User: The target is a STAS domain-containing protein from Flavobacterium.

Target sequence: MALLITNNAGIFEINGSLNSQNATSLKNYFEALINESSFIVISLHHIIDLDKTGFQVIIALYKKALSKNKAFYIVGYQNQKVVELFKNEKLRFLLNNNAA

Starting nanobody: EVQLVESGGGVVQPGRSLRLSCAASGFTLRFNLMHWVRQAPGKGLEWIGNIVLKTMISYNPSLKSLVTISRDDSTNTLYLQMNSLRAEDTAIYYCARSHGYYVDEPDNRGNEAYWGKGTLVTVSS

The two are predicted to dock like this:
């Protein structure tokens, strides 16, 4: 399944498998978004697979937004694969439970 | 509902410039991948380029020097500027919205989901 970004009422949904083959392209898209927005919400609810490389890109984007004093919220608590990955990396606190 | 209305077409002399508009309603242009596509009489669809966000613009390499895609977020309107028009630029010009942005597709060609009605440009002396 191709990696697809959709916008649902201001929430940027990442659909598909995020891995080493597409991580750079995803990073480029969200870096452009970070440059032009002060508030970003991404959703990992519909990620099919998220490997270590994809995870590292998401964390790098989070850090980049922080360095620019921009809000970057990550949601995905309904996706157990995402929850387990963040938990295993001791970063579960980055997953927001309340964003729609 | 999603609606796209192209305008600005007409008869124009070779060598002249023309700016086409695409007024969008029912969604925000800025966060959606938008395309310009044209179809010359008796020919297939030819992708011109696309835009998403403020700085992510791609062009068909064969047309890159002749066209500029831009957007006015305050009026939710997409533009196509065409310069040094030639008879071969005679076509119906469409704006279209993709389902989304496919990050592993170089130009996201062929992912158009919602189309405008088109505006006819005739380049003729």
């Amino acid at each position: 399944m191709a990696l697809l970004i959709t916008n649902n009422a201001g929430i940027f949904e990442i659909n598909g498998s995020l891995n080493s083959q597409n991580a750079t392209s995803l990073k480029n898209y969200f870096e452009a978004l970070i440059n032009e927005s002060s508030f970003i919400v991404i959703s990992l609810h519909h990620i099919i697979d998220l490997d270590k490389t994809g995870f590292q890109v998401i964390i790098a984007l989070y850090k980049k937004a922080l360095s620019k004093n921009k809000a970057f919220y990550i949601v995905g608590y309904q996706n157990q694969k995402v929850v387990e990955l963040f938990k295993n990396e001791k970063l579960r606190f980055l997953l927001n439970n309340n964003a729609a | 509902e999603v609606q796209l209305v192209e305008s600005g077409g007409g008869v124009v002399q070779p060598g002249r410039s023309l700016r086409l508009s695409c007024a969008a309603s029912g969604f925000t242009l800025r966060f959606n991948l938008m395309h310009w596509v044209r179809q010359a009489p008796g020919k297939g669809l030819e992708w011109i380029g696309n835009i998403v966000l403020k700085t992510m613009i791609s062009y068909n390499p064969s047309l890159k020097s002749l066209v500029t895609i831009s957007r006015d977020d305050s009026t939710n309107t997409l533009y196509l500027q065409m310069n040094s028009l030639r008879a071969e630029d005679t076509a119906i010009y469409y704006c279209a919205r993709s389902h989304g942005y496919y990050v592993d597709e170089p130009d996201n060609r062929g992912n158009e989901a919602y189309w405008g009605k088109g505006t006819l440009v005739t380049v003729s002396s």

Expert: All structures and binding outcomes here are computed predictions, not measurements.

User: Numbering sequentially along each chain, what does editing the binder's Gly100 to Ser do?

Expert: Predicted binding is sharply reduced. Gly100, in CDR3, only grazes the target's Leu4, Ile5 and Thr6, and with serine the model finds no reliable pose. There may be no room for a side chain so close to that strand.

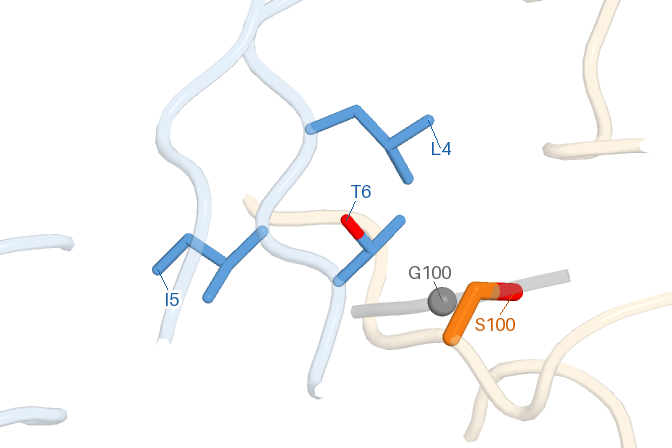
Gly100 to Ser beside target Leu4, Ile5 and Thr6, with the old residue gray, the new one orange and the target's residues blue. Here and below, any dashes link polar atoms that lie close in one sampled model; the text follows the consensus of the predictions, so the two can differ.

User: What about Tyr102 to Ser?

Expert: The design is far less likely to bind, by the model. This CDR3 tyrosine rests against the target's Ala2 and Leu4. The serine variant cannot be placed with confidence, perhaps because a small polar group cannot cover that nonpolar patch.

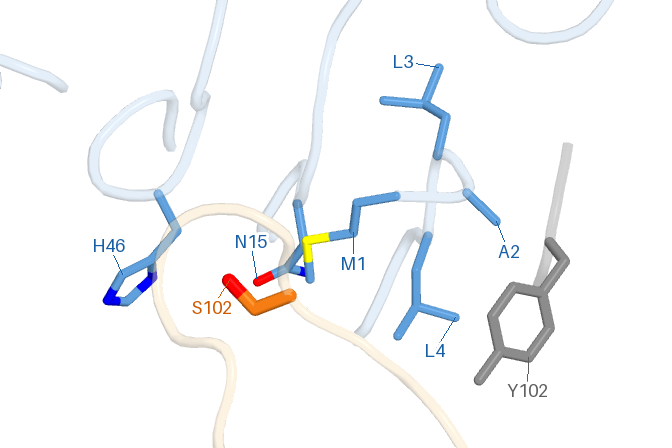
Tyr102 to Ser, overlaid on the earlier pose, near target Ala2 and Leu4.

User: And Met56 to Ile, His99 to Thr and Val103 to Phe together?

Expert: Predicted binding is reduced. In the baseline, CDR2's Met56 lies against target Tyr29 and Ala32, while CDR3's His99 brushes Thr6. Val103 forms a backbone hydrogen bond with target Leu3 and nestles among Leu3, Ile5, Ser25 and Leu26. Phenylalanine might overfill that space, but the variant's pose is uncertain and no edit is isolated.

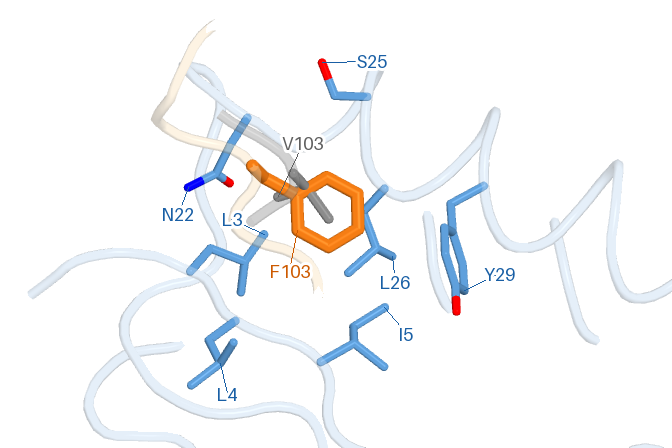
Val103 to Phe among target Leu3, Ile5, Ser25 and Leu26.

User: How do Phe31 to Ser, Tyr102 to Asp and Val103 to Ile fare?

Expert: They are expected to reduce affinity greatly. The binder gives up the CDR1 ring that meets target Phe12 and Leu33, along with the ring on Ala2 and Leu4, while its nestled valine grows. No dependable pose emerges. Lost aromatic packing is a plausible cause, though the edits cannot be separated.

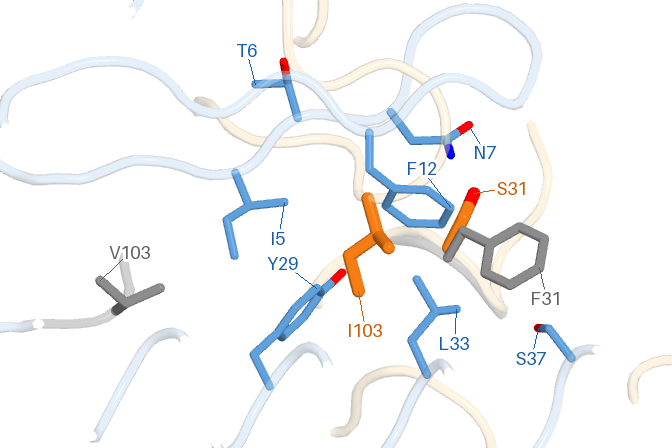
Val103 to Ile and Phe31 to Ser, overlaid on the earlier pose, with target Ile5, Phe12 and Leu33.

User: What about Val52 to Tyr, Tyr101 to Met and Asp104 to Arg?

Expert: Predicted binding falls steeply. CDR2's Val52 and CDR3's Tyr101 both lean on target Tyr29, Tyr101 pairs its backbone with target Ile5, and Asp104 touches Ala2. The edits may disturb the fit around Tyr29, and they reverse a CDR3 charge, but without a trustworthy pose the cause stays open.

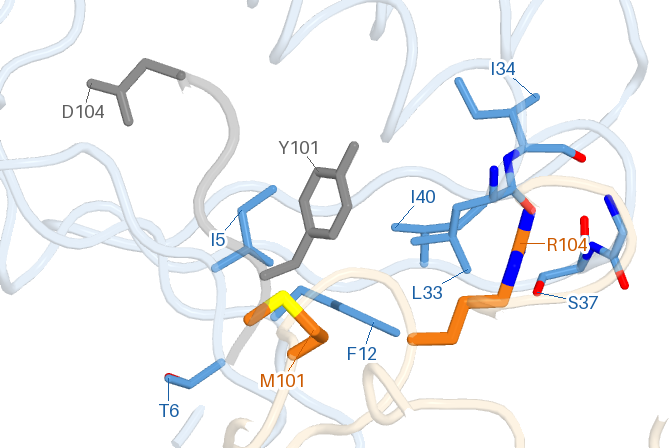
Tyr101 to Met and Asp104 to Arg, overlaid on the earlier pose, with target Ile5, Phe12, Leu33 and Glu36.

User: And Tyr102 to Leu?

Expert: By the model, binding becomes much less likely. Leucine replaces the ring on target Ala2 and Leu4, and no convincing complex results. Since serine also fares badly, the position seems to need tyrosine's broad, flat shape rather than hydrophobicity alone.

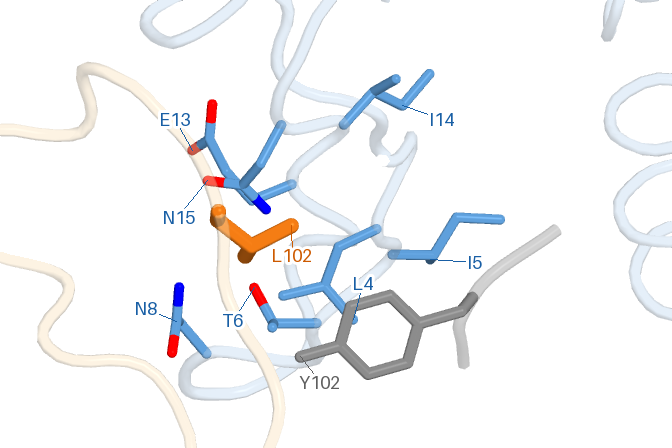
Tyr102 to Leu, overlaid on the earlier pose, near target Leu4, Ile5 and Thr6.

User: What does Asp104 to Ile do?

Expert: It greatly reduces predicted binding. The aspartate sits against target Ala2, and the isoleucine variant has no settled pose. That modest contact does not explain so large a loss, though a branched, nonpolar residue may suit the loop poorly.

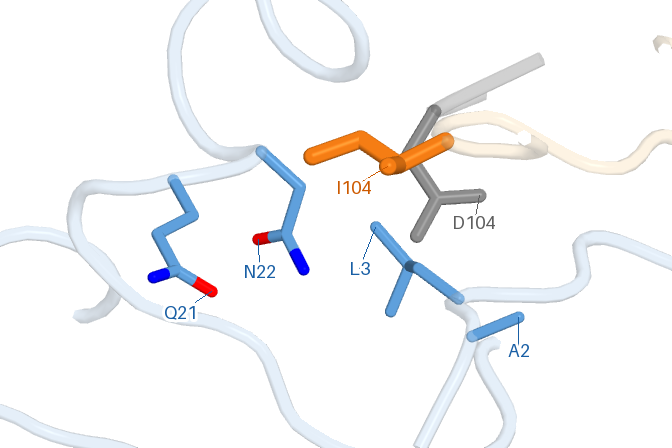
Asp104 to Ile near target Ala2, Leu3, Gln21 and Asn22.

User: And Glu105 to Pro?

Expert: Predicted binding is improved, and this becomes the baseline. The CDR3 glutamate has no lasting target contact, whereas proline settles against Ala2. The binder's Asp104 leaves Ala2, pairs its backbone with target Leu3, and both touches and hydrogen-bonds to Asn22. Proline restricts the backbone, so it may hold the loop in a shape that extends the strand pairing.

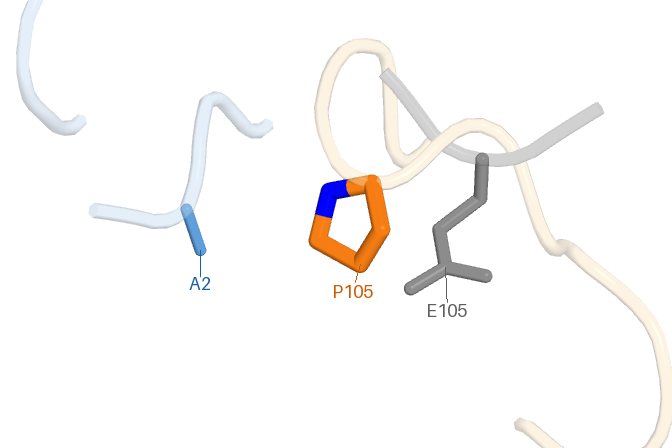
Glu105 to Pro beside target Ala2.

User: How about Val52 to Ile?

Expert: Expected affinity drops sharply. In this baseline Val52 only skims target Tyr29, yet isoleucine leaves the model unsure where the binder sits. The contact explains little, but CDR2 may lack room for a larger residue here.

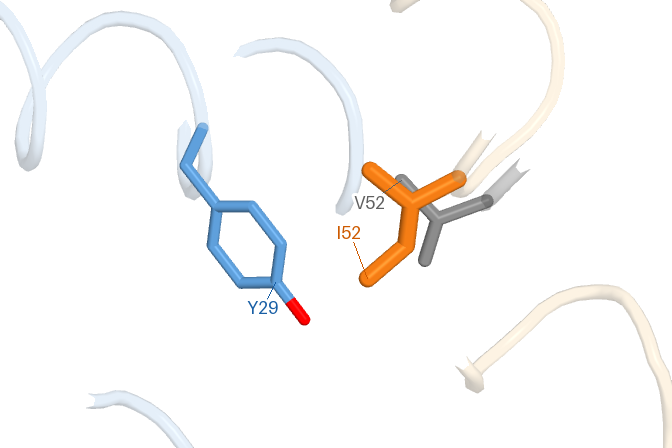
Val52 to Ile beside target Tyr29.

User: What happens with Arg30 to Ser, Lys54 to Pro and Glu112 to Tyr?

Expert: The model rates this design far less likely to bind. In the baseline, target Glu36 takes a salt bridge from CDR1's Arg30 and a hydrogen bond from the backbone of CDR2's Lys54, while CDR3's Glu112 makes no stable contact. The new pose is unreliable, but serine lacks the charge and proline the backbone NH, so both links to Glu36 are probably lost.

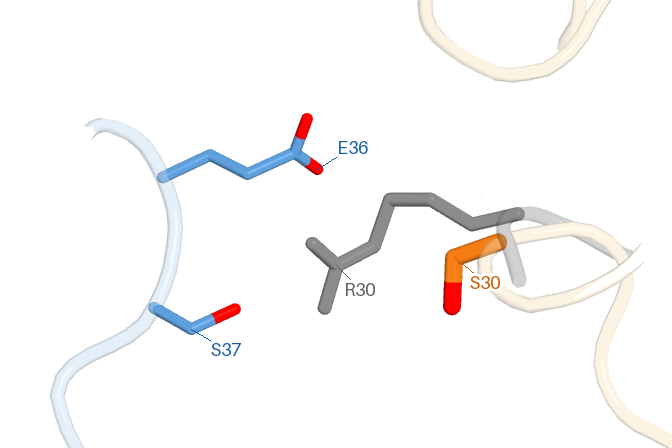
Arg30 to Ser, overlaid on the earlier pose, near target Glu36 and Ser37.

User: And Glu112 to Tyr alone?

Expert: It is expected to enhance affinity, and it joins Pro105 in the baseline. Neither residue keeps any contact with the target, so the contacts do not explain the gain. The result does suggest that the previous trial's loss comes from position 30, position 54 or both.

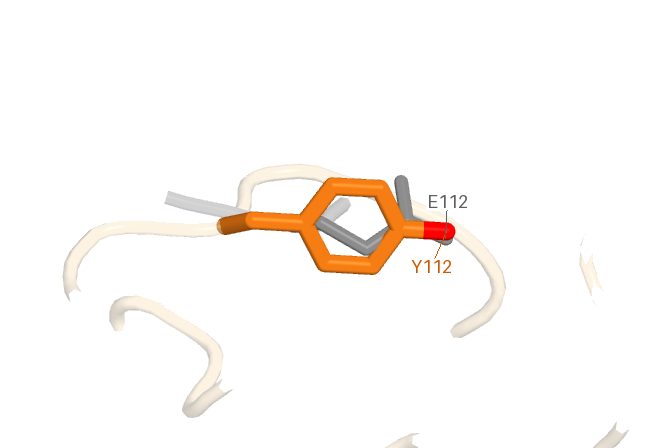
Glu112 to Tyr, with no target residue close enough to draw.

User: What about Asn32 to Tyr?

Expert: Predicted binding is much reduced. The CDR1 asparagine lightly touches target Asn7, while tyrosine presses against that residue and hydrogen-bonds to its backbone. Nothing in these contacts accounts for the loss, a reminder that added contacts need not improve a design.

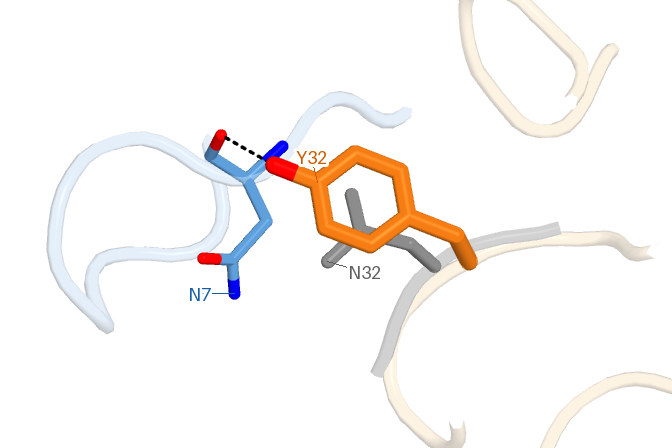
Asn32 to Tyr beside target Asn7.

User: How do Arg30 to Lys, Val52 to Pro and Thr55 to Ser fare?

Expert: The design is more likely to bind, by the model, and all three edits enter the baseline. Lys30 gives up the salt bridge to target Glu36, but the framework's Arg71 forms one. CDR2's Ser55 also hydrogen-bonds to Glu36 through backbone and side chain, where threonine has no steady contact. Pro52, like valine, just grazes target Tyr29.

Elsewhere, the binder's Phe31 trades target Leu33 for Gly10, His99 settles on Thr6, and Lys54 stops packing against Glu36 but keeps its backbone bond. A better polar network around that carboxylate may underlie the gain, though no single edit can take the credit.

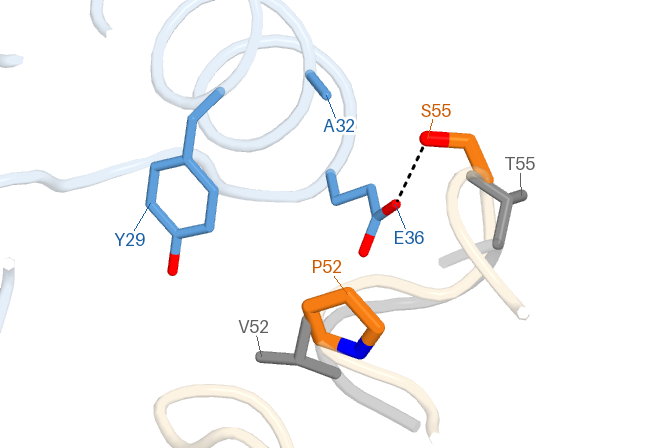
Thr55 to Ser and Val52 to Pro with target Tyr29, Ala32 and Glu36.

User: And Lys54 to Arg?

Expert: Modelled affinity is greatly reduced. The backbone bond to target Glu36 disappears, and arginine lies against Asn28 instead. The binder's Phe31 also loses target Gly10 and Phe12, and Leu53 loses Ala32. Although the charge is conserved, the bulkier side chain appears to shift how the binder docks.

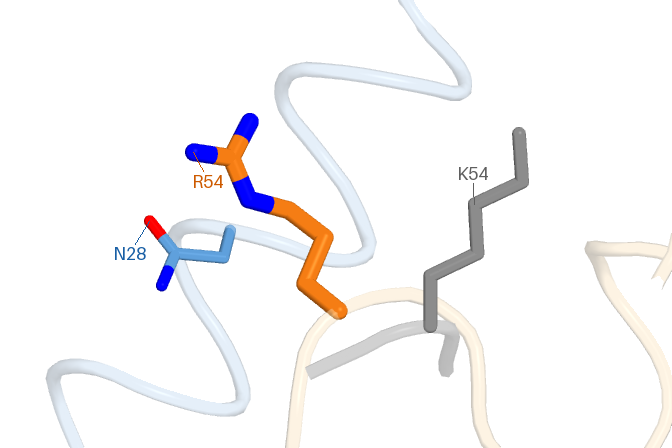
Lys54 to Arg near target Asn28, with the old binder overlaid on the new pose.

User: What about Lys54 to Tyr, Tyr101 to Phe and Pro105 to Val?

Expert: Together they cut predicted binding severely. Tyr54 lies across target Asn28, Tyr29 and Ala32, and positions 54 and 55 lose their backbone bonds to Glu36. The binder's Leu53 also leaves Glu36, although Lys30 and Phe31 now reach it. Phe101 preserves the contacts with target Ile5 and Tyr29, while Val105 only brushes Ala2. This points toward positions 54 and 105, without isolating either.

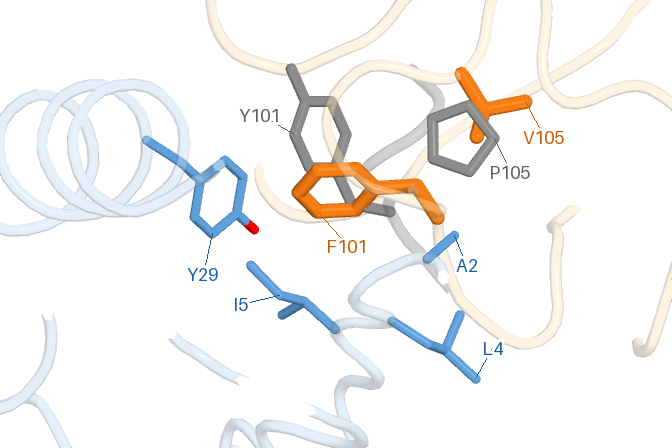
Tyr101 to Phe and Pro105 to Val with target Ala2, Leu4, Ile5 and Tyr29.

User: And Phe31 to His?

Expert: A large loss of affinity is predicted. Phe31 covers target Asn7, Gly10 and Phe12, and the histidine variant has no credible placement. A smaller, more polar ring probably suits the surface around Phe12 less well.

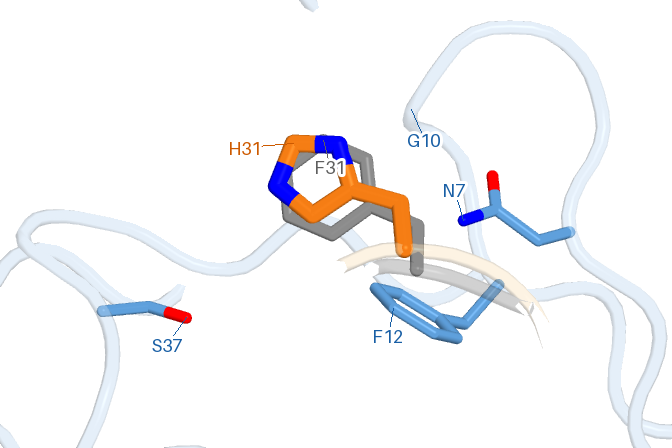
Phe31 to His near target Asn7, Gly10 and Phe12.

User: Which design comes out best?

Expert: It carries Arg30 to Lys, Val52 to Pro, Thr55 to Ser, Glu105 to Pro and Glu112 to Tyr. Its predicted binding is greatly improved over the start, and its interface is modelled with confidence.

Final sequence: EVQLVESGGGVVQPGRSLRLSCAASGFTLKFNLMHWVRQAPGKGLEWIGNIPLKSMISYNPSLKSLVTISRDDSTNTLYLQMNSLRAEDTAIYYCARSHGYYVDPPDNRGNYAYWGKGTLVTVSS

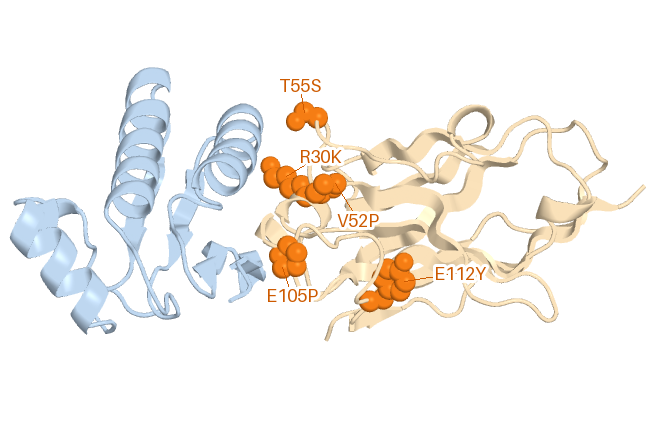
The final complex, with the target pale blue, the binder pale orange and side chains that differ from the start as orange spheres.

User: What does this target want from a binder?

Expert: The predictions favor a CDR3 whose backbone at 101, 103 and 104 pairs with the target strand at Ile5 and Leu3. They support glycine at 100, an aromatic ring at 101 against target Tyr29, and tyrosine at 102 over Leu4. The loop continues with a compact valine at 103, aspartate at 104 reaching target Asn22, and proline at 105 on Ala2. Tyrosine at 112 helps without a direct contact.

They also favor the binder's Phe31 on target Phe12, and nonpolar Leu53 and Met56 on the helix at Tyr29 and Ala32. Target Glu36 is best met by the binder's Lys54 backbone, Ser55 and Arg71. The evidence for 55, 56, 101 and 103 comes only from combined edits, and 53 and 71 are never varied.

The model disfavors larger residues at 32, 52 and 100, isoleucine at 104, and the replacements tried for Phe31, Lys54 and Tyr102, even those that look conservative.